The target is a DUF1841 family protein from Candidatus Berkiella cookevillensis.

Target sequence: MMENFNHQDTRKVFFEAWQKELHSQPVTPLEGIIVDVLKRHPEYQSIFSHQEAFENFQINLKNGGVNPFFHLSLHVAILEQVNANRPNGIKEIFVRLHNKYHDQTEVEHKMMEVLAQLLHDAAHKPEFLADDSEYLERLKRLFR

Starting minibinder sequence: MSEELERREKIEFLADLFFDFLQEMGLSLPSESEEELIEQAVEFAEEAEDESTDSMFDLLKLAIKFFVEKLRKKEEEEE

Structure prediction before any mutation:
Amino acid sequence: MMENFNHQDTRKVFFEAWQKELHSQPVTPLEGIIVDVLKRHPEYQSIFSHQEAFENFQINLKNGGVNPFFHLSLHVAILEQVNANRPNGIKEIFVRLHNKYHDQTEVEHKMMEVLAQLLHDAAHKPEFLADDSEYLERLKRLFR
Amino acid sequence: MSEELERREKIEFLADLFFDFLQEMGLSLPSESEEELIEQAVEFAEEAEDESTDSMFDLLKLAIKFFVEKLRKKEEEEE
Repeated sequence: MMENFNHQDTRKVFFEAWQKELHSQPVTPLEGIIVDVLKRHPEYQSIFSHQEAFENFQINLKNGGVNPFFHLSLHVAILEQVNANRPNGIKEIFVRLHNKYHDQTEVEHKMMEVLAQLLHDAAHKPEFLADDSEYLERLKRLFR
Repeated sequence: MSEELERREKIEFLADLFFDFLQEMGLSLPSESEEELIEQAVEFAEEAEDESTDSMFDLLKLAIKFFVEKLRKKEEEEE
């Protein structure tokens, strides 16, 4: 039934991807994006640099510690969306925002804030994701 | 690595992202374990397969649809 499928702890995927980067091992496309995000977040890299640090962090999460994985995972999603230009037009929005703010990481974080709010709204009204237009319109508000 | 394994990996990643998001919002999740819910989300997304469901954005929408439907069914059972 579940012999070749087990839920992968997303936190473990970040650890494994960073370990591959540190040891110059090949990465999958998703792992490559994860590595890129972690390079943008040096404040979180130490969590994934050593097995002991990762294990201590996992314990802290279970005891109510701060969970950066939502932030990191949201950043991964933004990078993949822009790289793939899905939804269609998001890459052009990214370029225009970069021209306004002149800081790629700042633009990415602003887009993450929009996506987080959209996810919040969609948890109550999933029709907000029925097509891409609502998301893209919210992103365009950042031009102002 | 097959496209099916990469797609499954993406679905798992996005389902876990949204699961964590719901917990941070304080929404009442079904009583099933996180592992079981993620597995169900993967099966849901695989059954909903069409030609447009390989980007992380499209897969995120499927994961959201799964969890929202789960929350709604739980609310109906509690009535």

All the structures and binding effects described here come from computational prediction, and none was measured in a laboratory.

What does Asp16→Gln do in the binder's first helix? It is predicted to be beneficial. Both side chains hydrogen-bond to the target's Thr10 and rest against it, so the longer, uncharged amide may simply suit that spot better. Farther away, binder Arg72 comes to lie against target Pro126. This variant becomes the parent, the design on which the next substitutions are made.

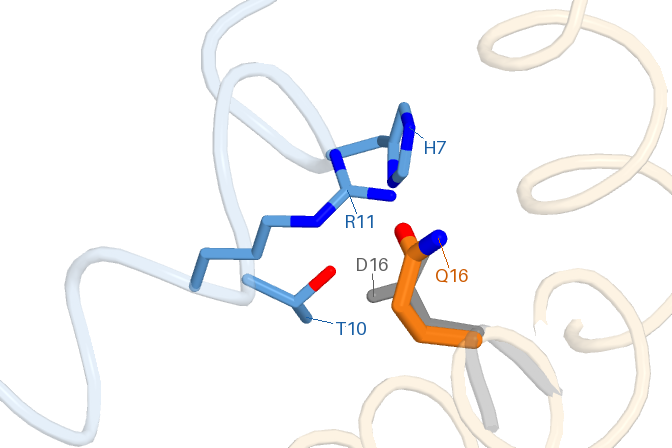
Asp16→Gln beside target His7, Thr10 and Arg11, with the old side chain in gray, the new one in orange and target residues in blue. Only one of the repeated predictions is pictured each time, with dashes for its possible hydrogen bonds; the text counts only contacts that most of the models share.

How does the binder respond to Leu17→Phe in helix 1 together with Arg72→Gln in helix 3? The pair is predicted to be neutral, and the parent stays. Phenylalanine keeps leucine's contacts with target Phe70 and Ser73 and extends to Leu74 and Leu119, while Gln72 lets go of target Pro126. A gain and a loss could be cancelling, or neither may matter much.

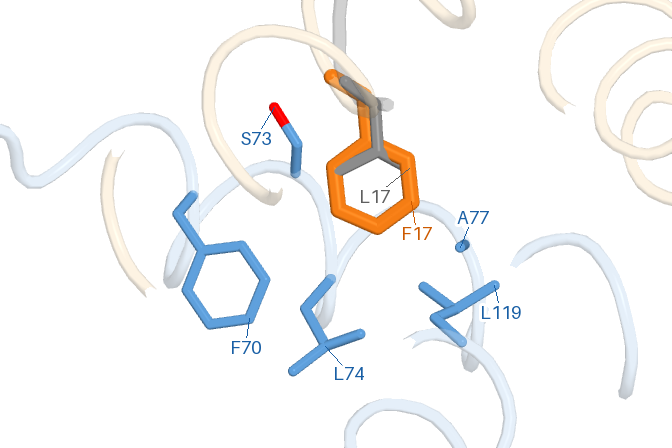
Leu17→Phe among target Phe70, Ser73, Leu74, Ala77 and Leu119.

What about Glu39→Gln in helix 2? Predicted affinity is essentially unchanged, and the substitution is not kept. Neither side chain makes lasting contact with the target, which probably explains why removing the charge matters so little.

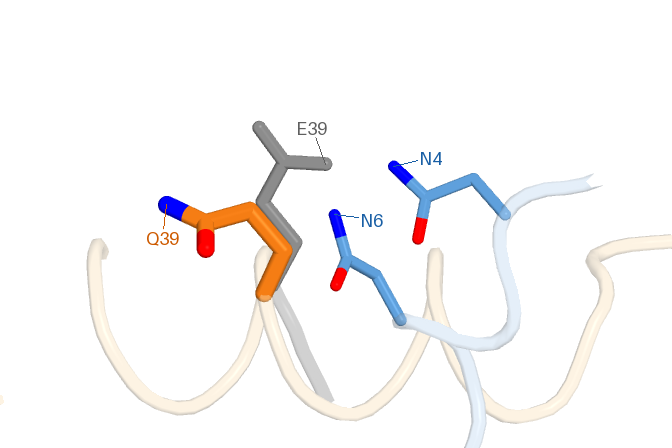
Glu39→Gln with target Asn4 and Asn6.

What happens when Glu9→Tyr in helix 1 is combined with Phe57→Glu in helix 3? Computed binding goes down sharply, and both are discarded. Glu9 touches target Leu30, albeit near the like-charged Glu31, whereas tyrosine finds no steady partner. Phe57 nestles against target Gln81, Pro87 and Tyr135. Glutamate keeps Pro87 and touches Arg86, but loses Gln81 and Tyr135 and brings a negative charge close to target Asp132. That looks costly, although the two substitutions cannot be judged separately.

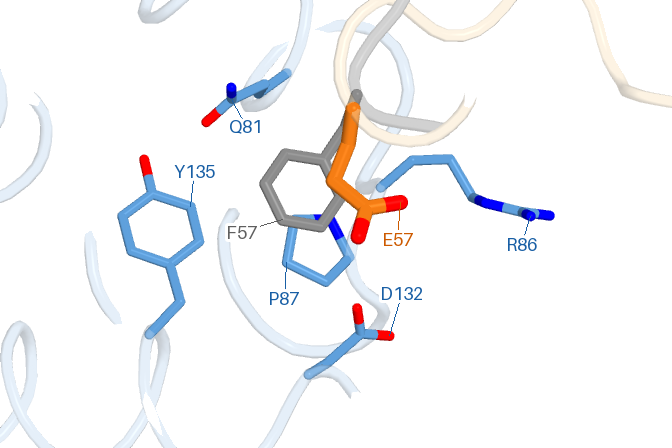
Phe57→Glu among target Gln81, Arg86, Pro87, Asp132 and Tyr135.

How does Arg8→Asn fare in helix 1? Predicted affinity falls, so Arg8 stays. Neither residue engages the target steadily. Elsewhere, binder Lys10 gains a salt bridge to target Glu80 and binder Arg72 leaves target Pro126, which offers no clear explanation. Asparagine is a poorer helix former than arginine, so the cost may lie within the binder.

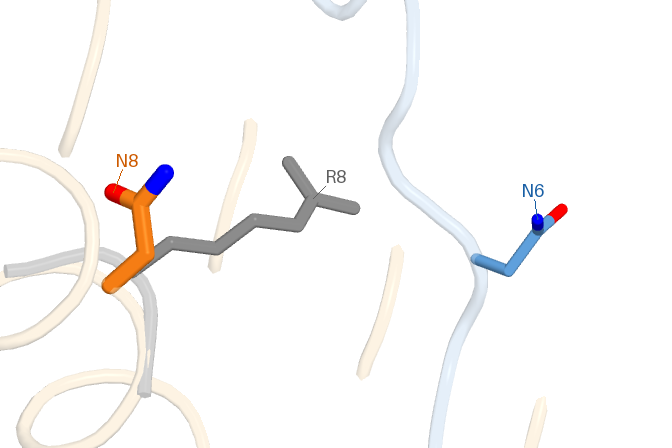
Arg8→Asn with target Asn6.

What is the effect of Asp58→Ala in helix 3? It is predicted to be neutral, leaving the parent in place. Aspartate forms a salt bridge with target Arg86, which alanine cannot, and binder Arg72 also slips off target Pro126. The bridge apparently contributes little, as is common for charge pairs that must compete with water.

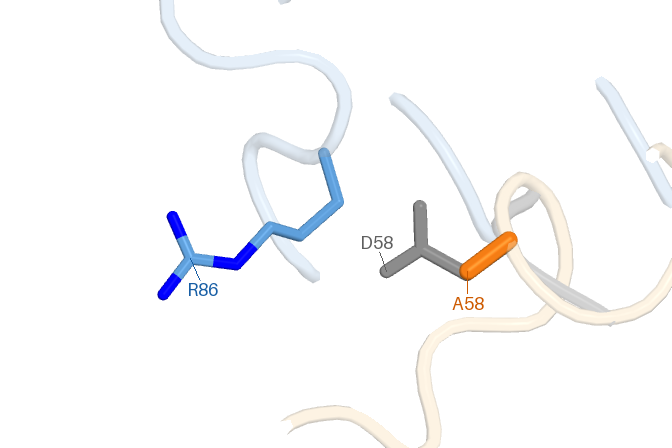
Asp58→Ala with target Arg86.

What comes of Met25→Asn, toward the end of helix 1? Computed binding goes up, and this variant is the new parent. Methionine only grazes target His120, and asparagine has no stable contact at all, though binder Phe13 now reaches target Val13. The contacts say little about why this helps. Perhaps a small polar residue suits this edge better than a greasy one with little to cover.

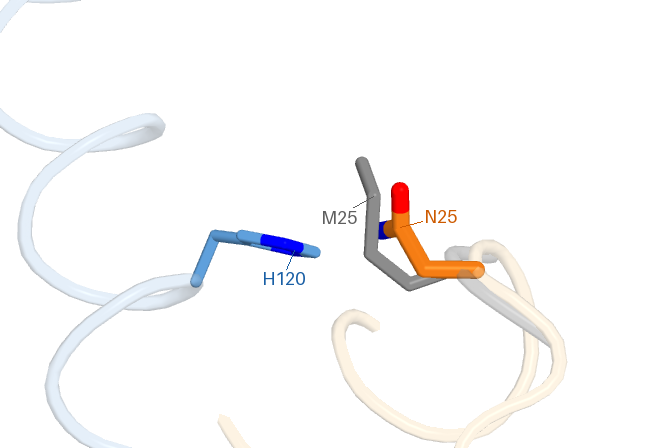
Met25→Asn with target His120.

How do Leu17→Gly in helix 1 and Ile38→Lys in helix 2 work out together? They are predicted to be strongly deleterious and are dropped. The binder can no longer be placed on the target with confidence. In the parent, Leu17 lies against target Phe70 and Ser73, while Ile38 has no regular partner on the target. Glycine removes a hydrophobic side chain and tends to loosen helices, and lysine might disturb the binder's own packing. Either or both could be responsible.

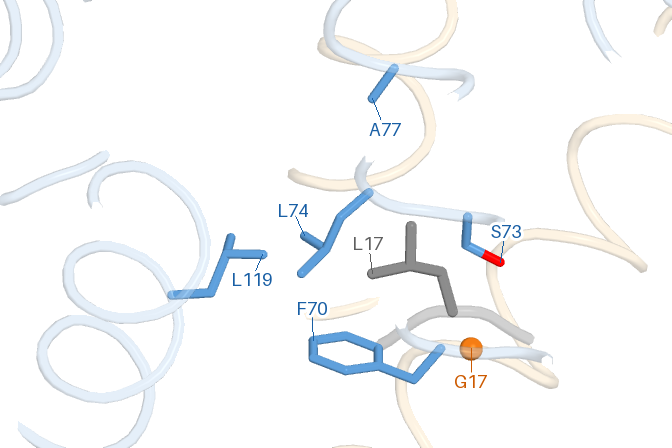
Leu17→Gly with target Phe70, Ser73, Leu74, Ala77 and Leu119.

And what does Leu17→Met do on its own? Predicted affinity holds steady, so leucine remains. Methionine covers the same target residues, Phe70 and Ser73, and binder Gln16 adds a contact with target Arg11. Taken with the phenylalanine variant, this suggests that the site accepts sizeable hydrophobic side chains of several shapes.

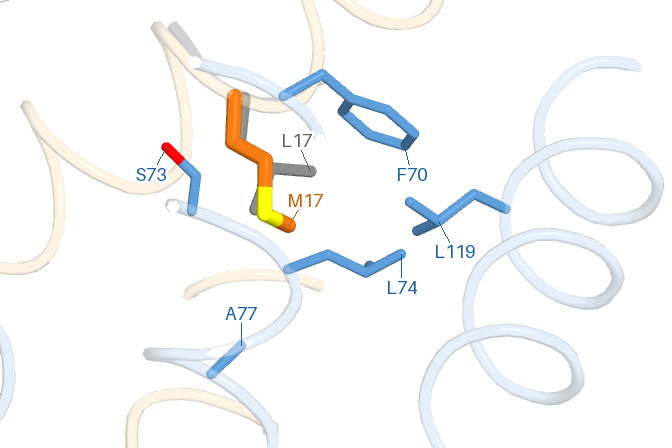
Leu17→Met with target Phe70, Ser73, Leu74, Ala77 and Leu119.

What does Phe57→Leu bring to helix 3? Predicted affinity is lower, and the parent keeps its phenylalanine. Leucine still meets target Pro87 and Tyr135 but falls short of Gln81, and binder Leu17 loses target Phe70. Since the variant carrying glutamate here also lost Gln81, a broad aromatic ring seems to fill this site in a way that smaller side chains cannot.

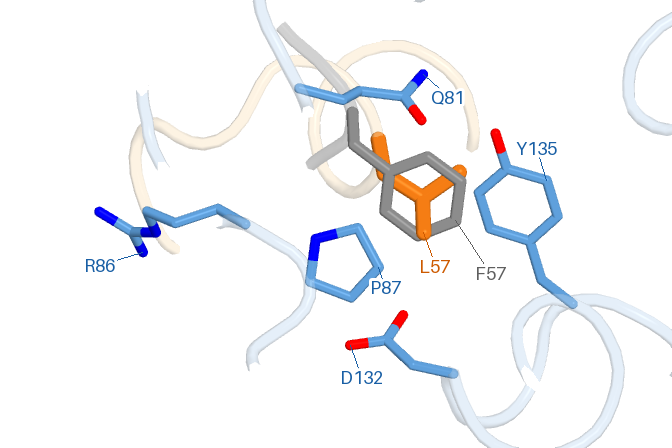
Phe57→Leu among target Gln81, Arg86, Pro87, Asp132 and Tyr135.

How does Glu35→Phe play out in helix 2? It is predicted to be deleterious and is set aside. Glutamate rests against target Asn6, but the ring finds nothing to settle on. Binder Glu9 and Asp20 gain hydrogen bonds to target Thr28 and Asn67 respectively, while binder Phe18 loses target Leu119 and Ala123. The new polar contacts may be poor compensation for that hydrophobic packing.

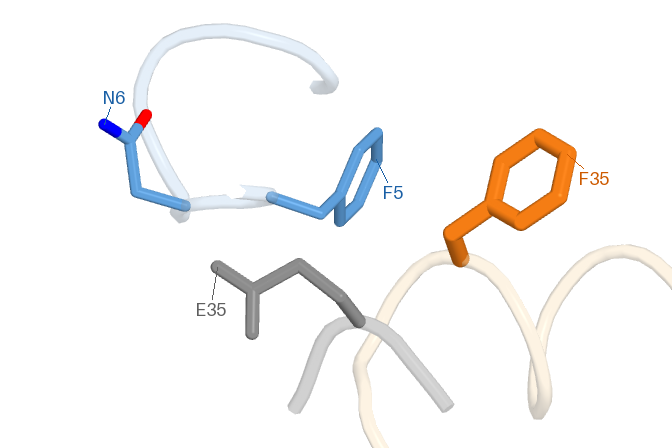
Glu35→Phe with target Phe5 and Asn6.

What follows from Phe13→Tyr in helix 1? Computed binding goes down steeply, and the variant is rejected. Phe13 sits in a largely hydrophobic patch formed by target Val13, Phe14, Leu30, Ser73 and Val76. Tyrosine adds hydrogen bonding to Ser73, including its backbone, but gives up Leu30, and binder Phe18 comes away from target Leu119. Accommodating the hydroxyl may shift the helix at a cost the hydrogen bonding does not repay.

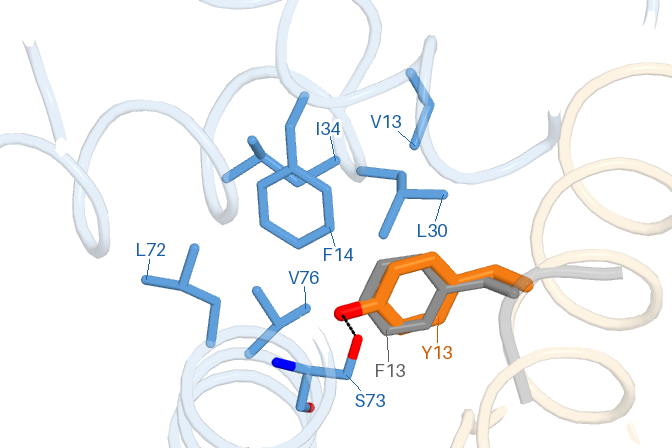
Phe13→Tyr among target Val13, Phe14, Leu30, Ser73 and Val76.

What about Ser33→Tyr, in the loop leading into helix 2? Predicted affinity falls a long way, so serine stays. Neither residue has a persistent contact with the target, yet binder Phe18 loses target Leu119 and Ala123, and binder Met56 trades target Leu30 for Ala77. Serine often caps the start of a helix, so a bulky replacement might alter how the binder's helices sit together.

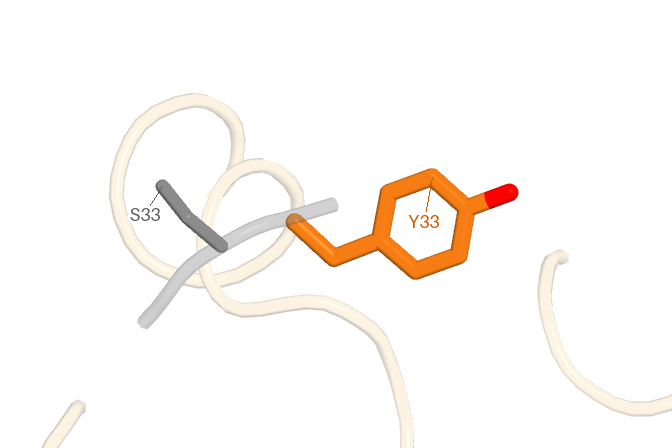
Ser33→Tyr, with the old binder laid onto the new pose and no target residue close enough to draw.

How does the design take Glu24→Tyr in helix 1? Computed binding goes down, and the parent is retained. Tyrosine preserves glutamate's hydrogen bond to target Asn67 and adds packing against Asn67 and Phe70, while binder Phe13 loses touch with target Val13. The local contacts look richer, so they do not account for the decline.

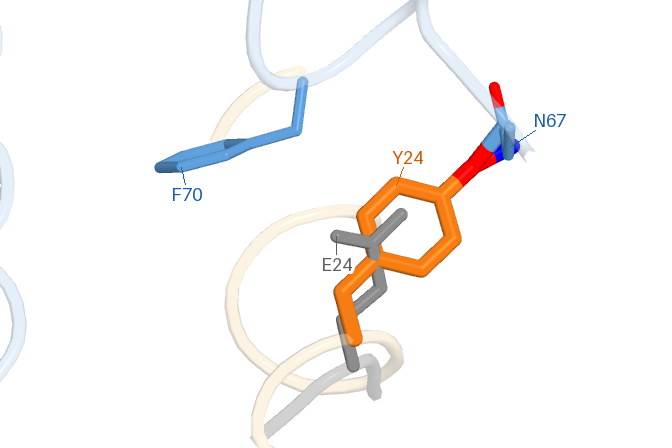
Glu24→Tyr with target Asn67 and Phe70.

What do Glu34→Lys in helix 2 and Asp58→Ser in helix 3 do as a pair? They are predicted to be neutral, and neither is adopted. Binder positions 34 and 20 both lose salt bridges to target Arg11. Ser58 gives up the bridge to target Arg86 but also removes a negative charge near target Asp132, and binder Glu9 gains a hydrogen bond to target Thr28. These changes may balance, and the result fits the earlier sign that Asp58 is dispensable.

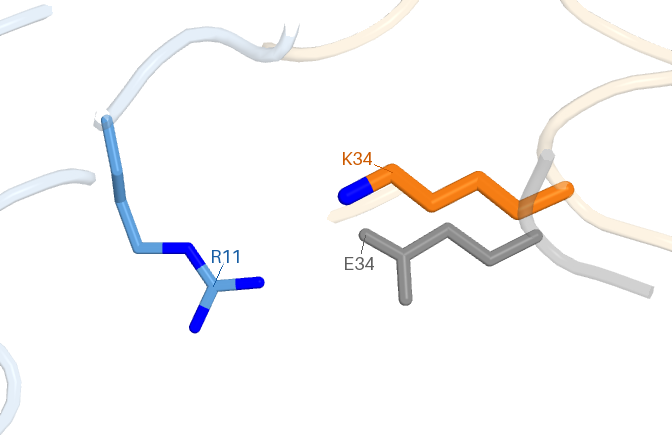
Glu34→Lys with target Arg11.

Where does Val68→Trp in helix 3 leave the design? Predicted affinity is lower, so valine is kept. Both residues lean on target Pro126, and the much larger indole finds no additional partner. The contacts reveal no clear cause, though the extra bulk may be awkward to fit here.

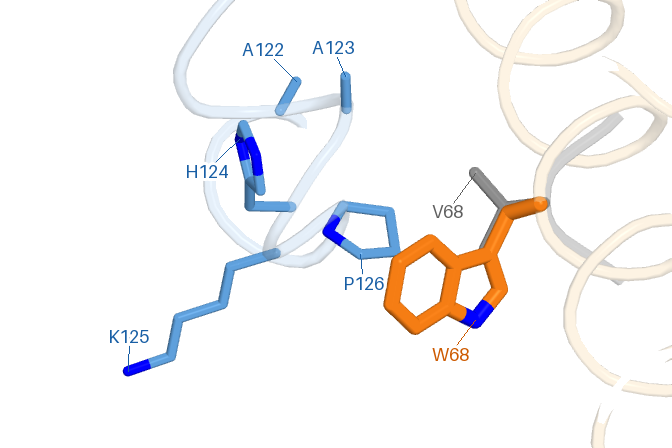
Val68→Trp beside target Ala122, Ala123, His124, Lys125 and Pro126.

What happens with Phe13→Trp in helix 1? The substitution is predicted to be deleterious and is not carried forward. Tryptophan retains phenylalanine's partners, reaches target Ile34 and hydrogen-bonds to target Ser73. However, binder Glu6 leaves target Pro29 as binder Glu4 moves onto target Thr28 and Leu30, and binder Phe18 again loses target Leu119. As with tyrosine, an enlarged ring may nudge the helix out of place, though size alone cannot explain why tyrosine fares worse.

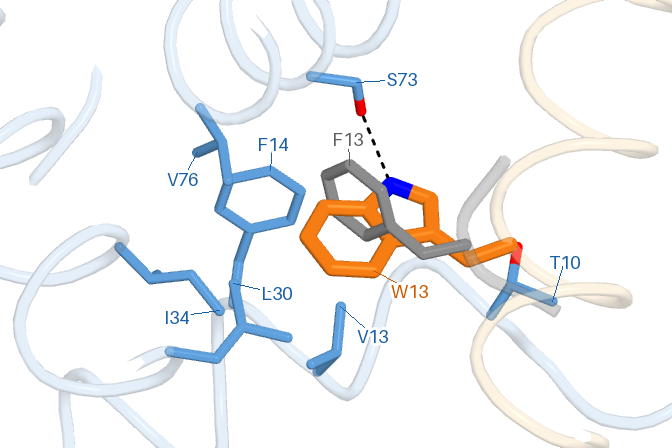
Phe13→Trp among target Val13, Phe14, Leu30, Ile34, Ser73 and Val76.

What does Met56→Leu do at the start of helix 3? Predicted affinity falls, and methionine stays. Leucine keeps both the backbone hydrogen bond and the packing with target Glu80, but no longer touches target Leu30. Methionine's longer, unbranched chain probably adapts better to this surface.

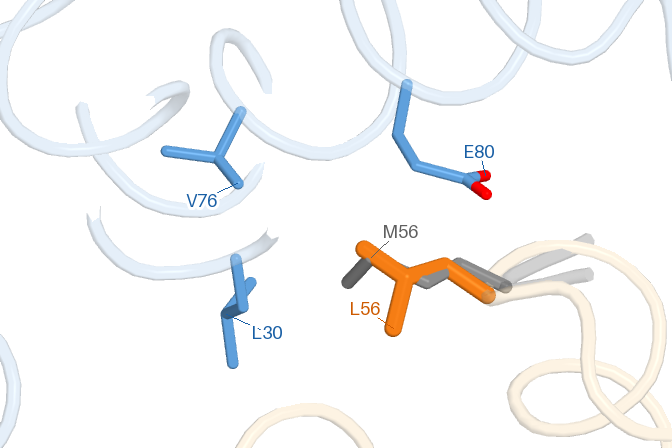
Met56→Leu with target Leu30, Val76 and Glu80.

How do the neighboring substitutions Glu12→Lys and Phe13→Gln fare in helix 1? Together they are predicted to be beneficial, and the variant becomes the parent. Glu12 only brushes target Thr10, and lysine is similarly light on Thr10 and Asp9, though its charge may suit that aspartate. Gln13 leaves the hydrophobic patch to lie against target Thr10 and hydrogen-bond to its backbone. Binder Met56 releases target Leu30, while binder Glu6 packs against Leu30 and hydrogen-bonds to its backbone and to target Thr28. A slimmer residue at 13 may let the helix settle differently, but neither substitution was tried alone, so the gain belongs to the pair.

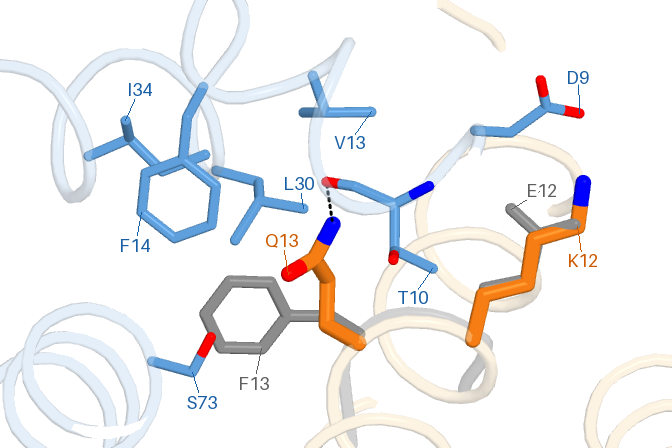
Phe13→Gln and Glu12→Lys with target Asp9, Thr10, Val13, Phe14, Leu30 and Ser73.

That variant is the best overall, carrying Glu12→Lys, Phe13→Gln, Asp16→Gln and Met25→Asn. Its predicted affinity is much higher than that of the starting design, and its interface is modelled with confidence.

Final sequence: MSEELERREKIKQLAQLFFDFLQENGLSLPSESEEELIEQAVEFAEEAEDESTDSMFDLLKLAIKFFVEKLRKKEEEEE

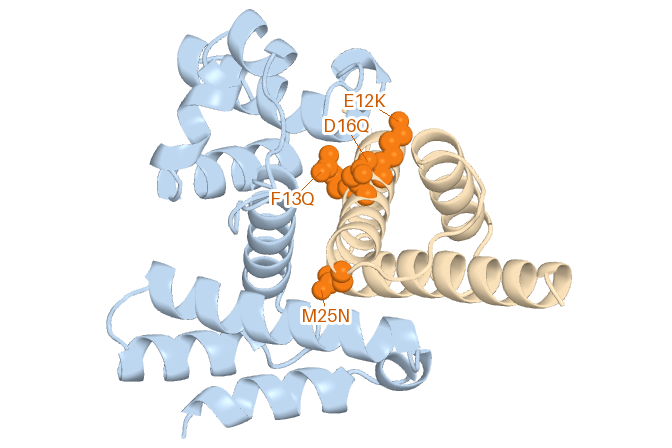
The final complex, with the target in pale blue, the binder in pale orange and the side chains that differ from the start as orange spheres.

For this target, the predictions favor a hydrophobic center supplied by binder helices 1 and 3. In helix 1, Leu17, Phe18 and Phe21 cover the target surface around Phe70, Ser73, Leu74, Leu119, His120 and Ala123. Position 17 tolerates methionine and apparently phenylalanine. Phe18 was never substituted, but its contact with target Leu119 disappears in several poorer variants. In helix 3, the preference is for flexible methionine at 56 against target Val76 and Glu80, an aromatic ring at 57 against target Gln81, Pro87 and Tyr135, and compact valine at 68 against target Pro126. Binder Leu60, Ile64 and Lys61, the last paired with target Asp132, complete this face, though they were not varied.

Around that center, the predictions favor polar side chains: glutamine at 16 and, together with Lys12, at 13, both facing target Thr10, plus asparagine at 25. The salt bridge from binder Asp58 appears optional. They disfavor tyrosine or tryptophan at 13, leucine at 56 or 57, and large aromatics at 24, 33, 35 or 68, even where these add contacts. Glycine at 17 and glutamate at 57 are suspect, although each was tried only alongside another change. Binder Arg8 and Ser33 are also best preserved, since replacing them lowers predicted affinity even though neither steadily touches the target.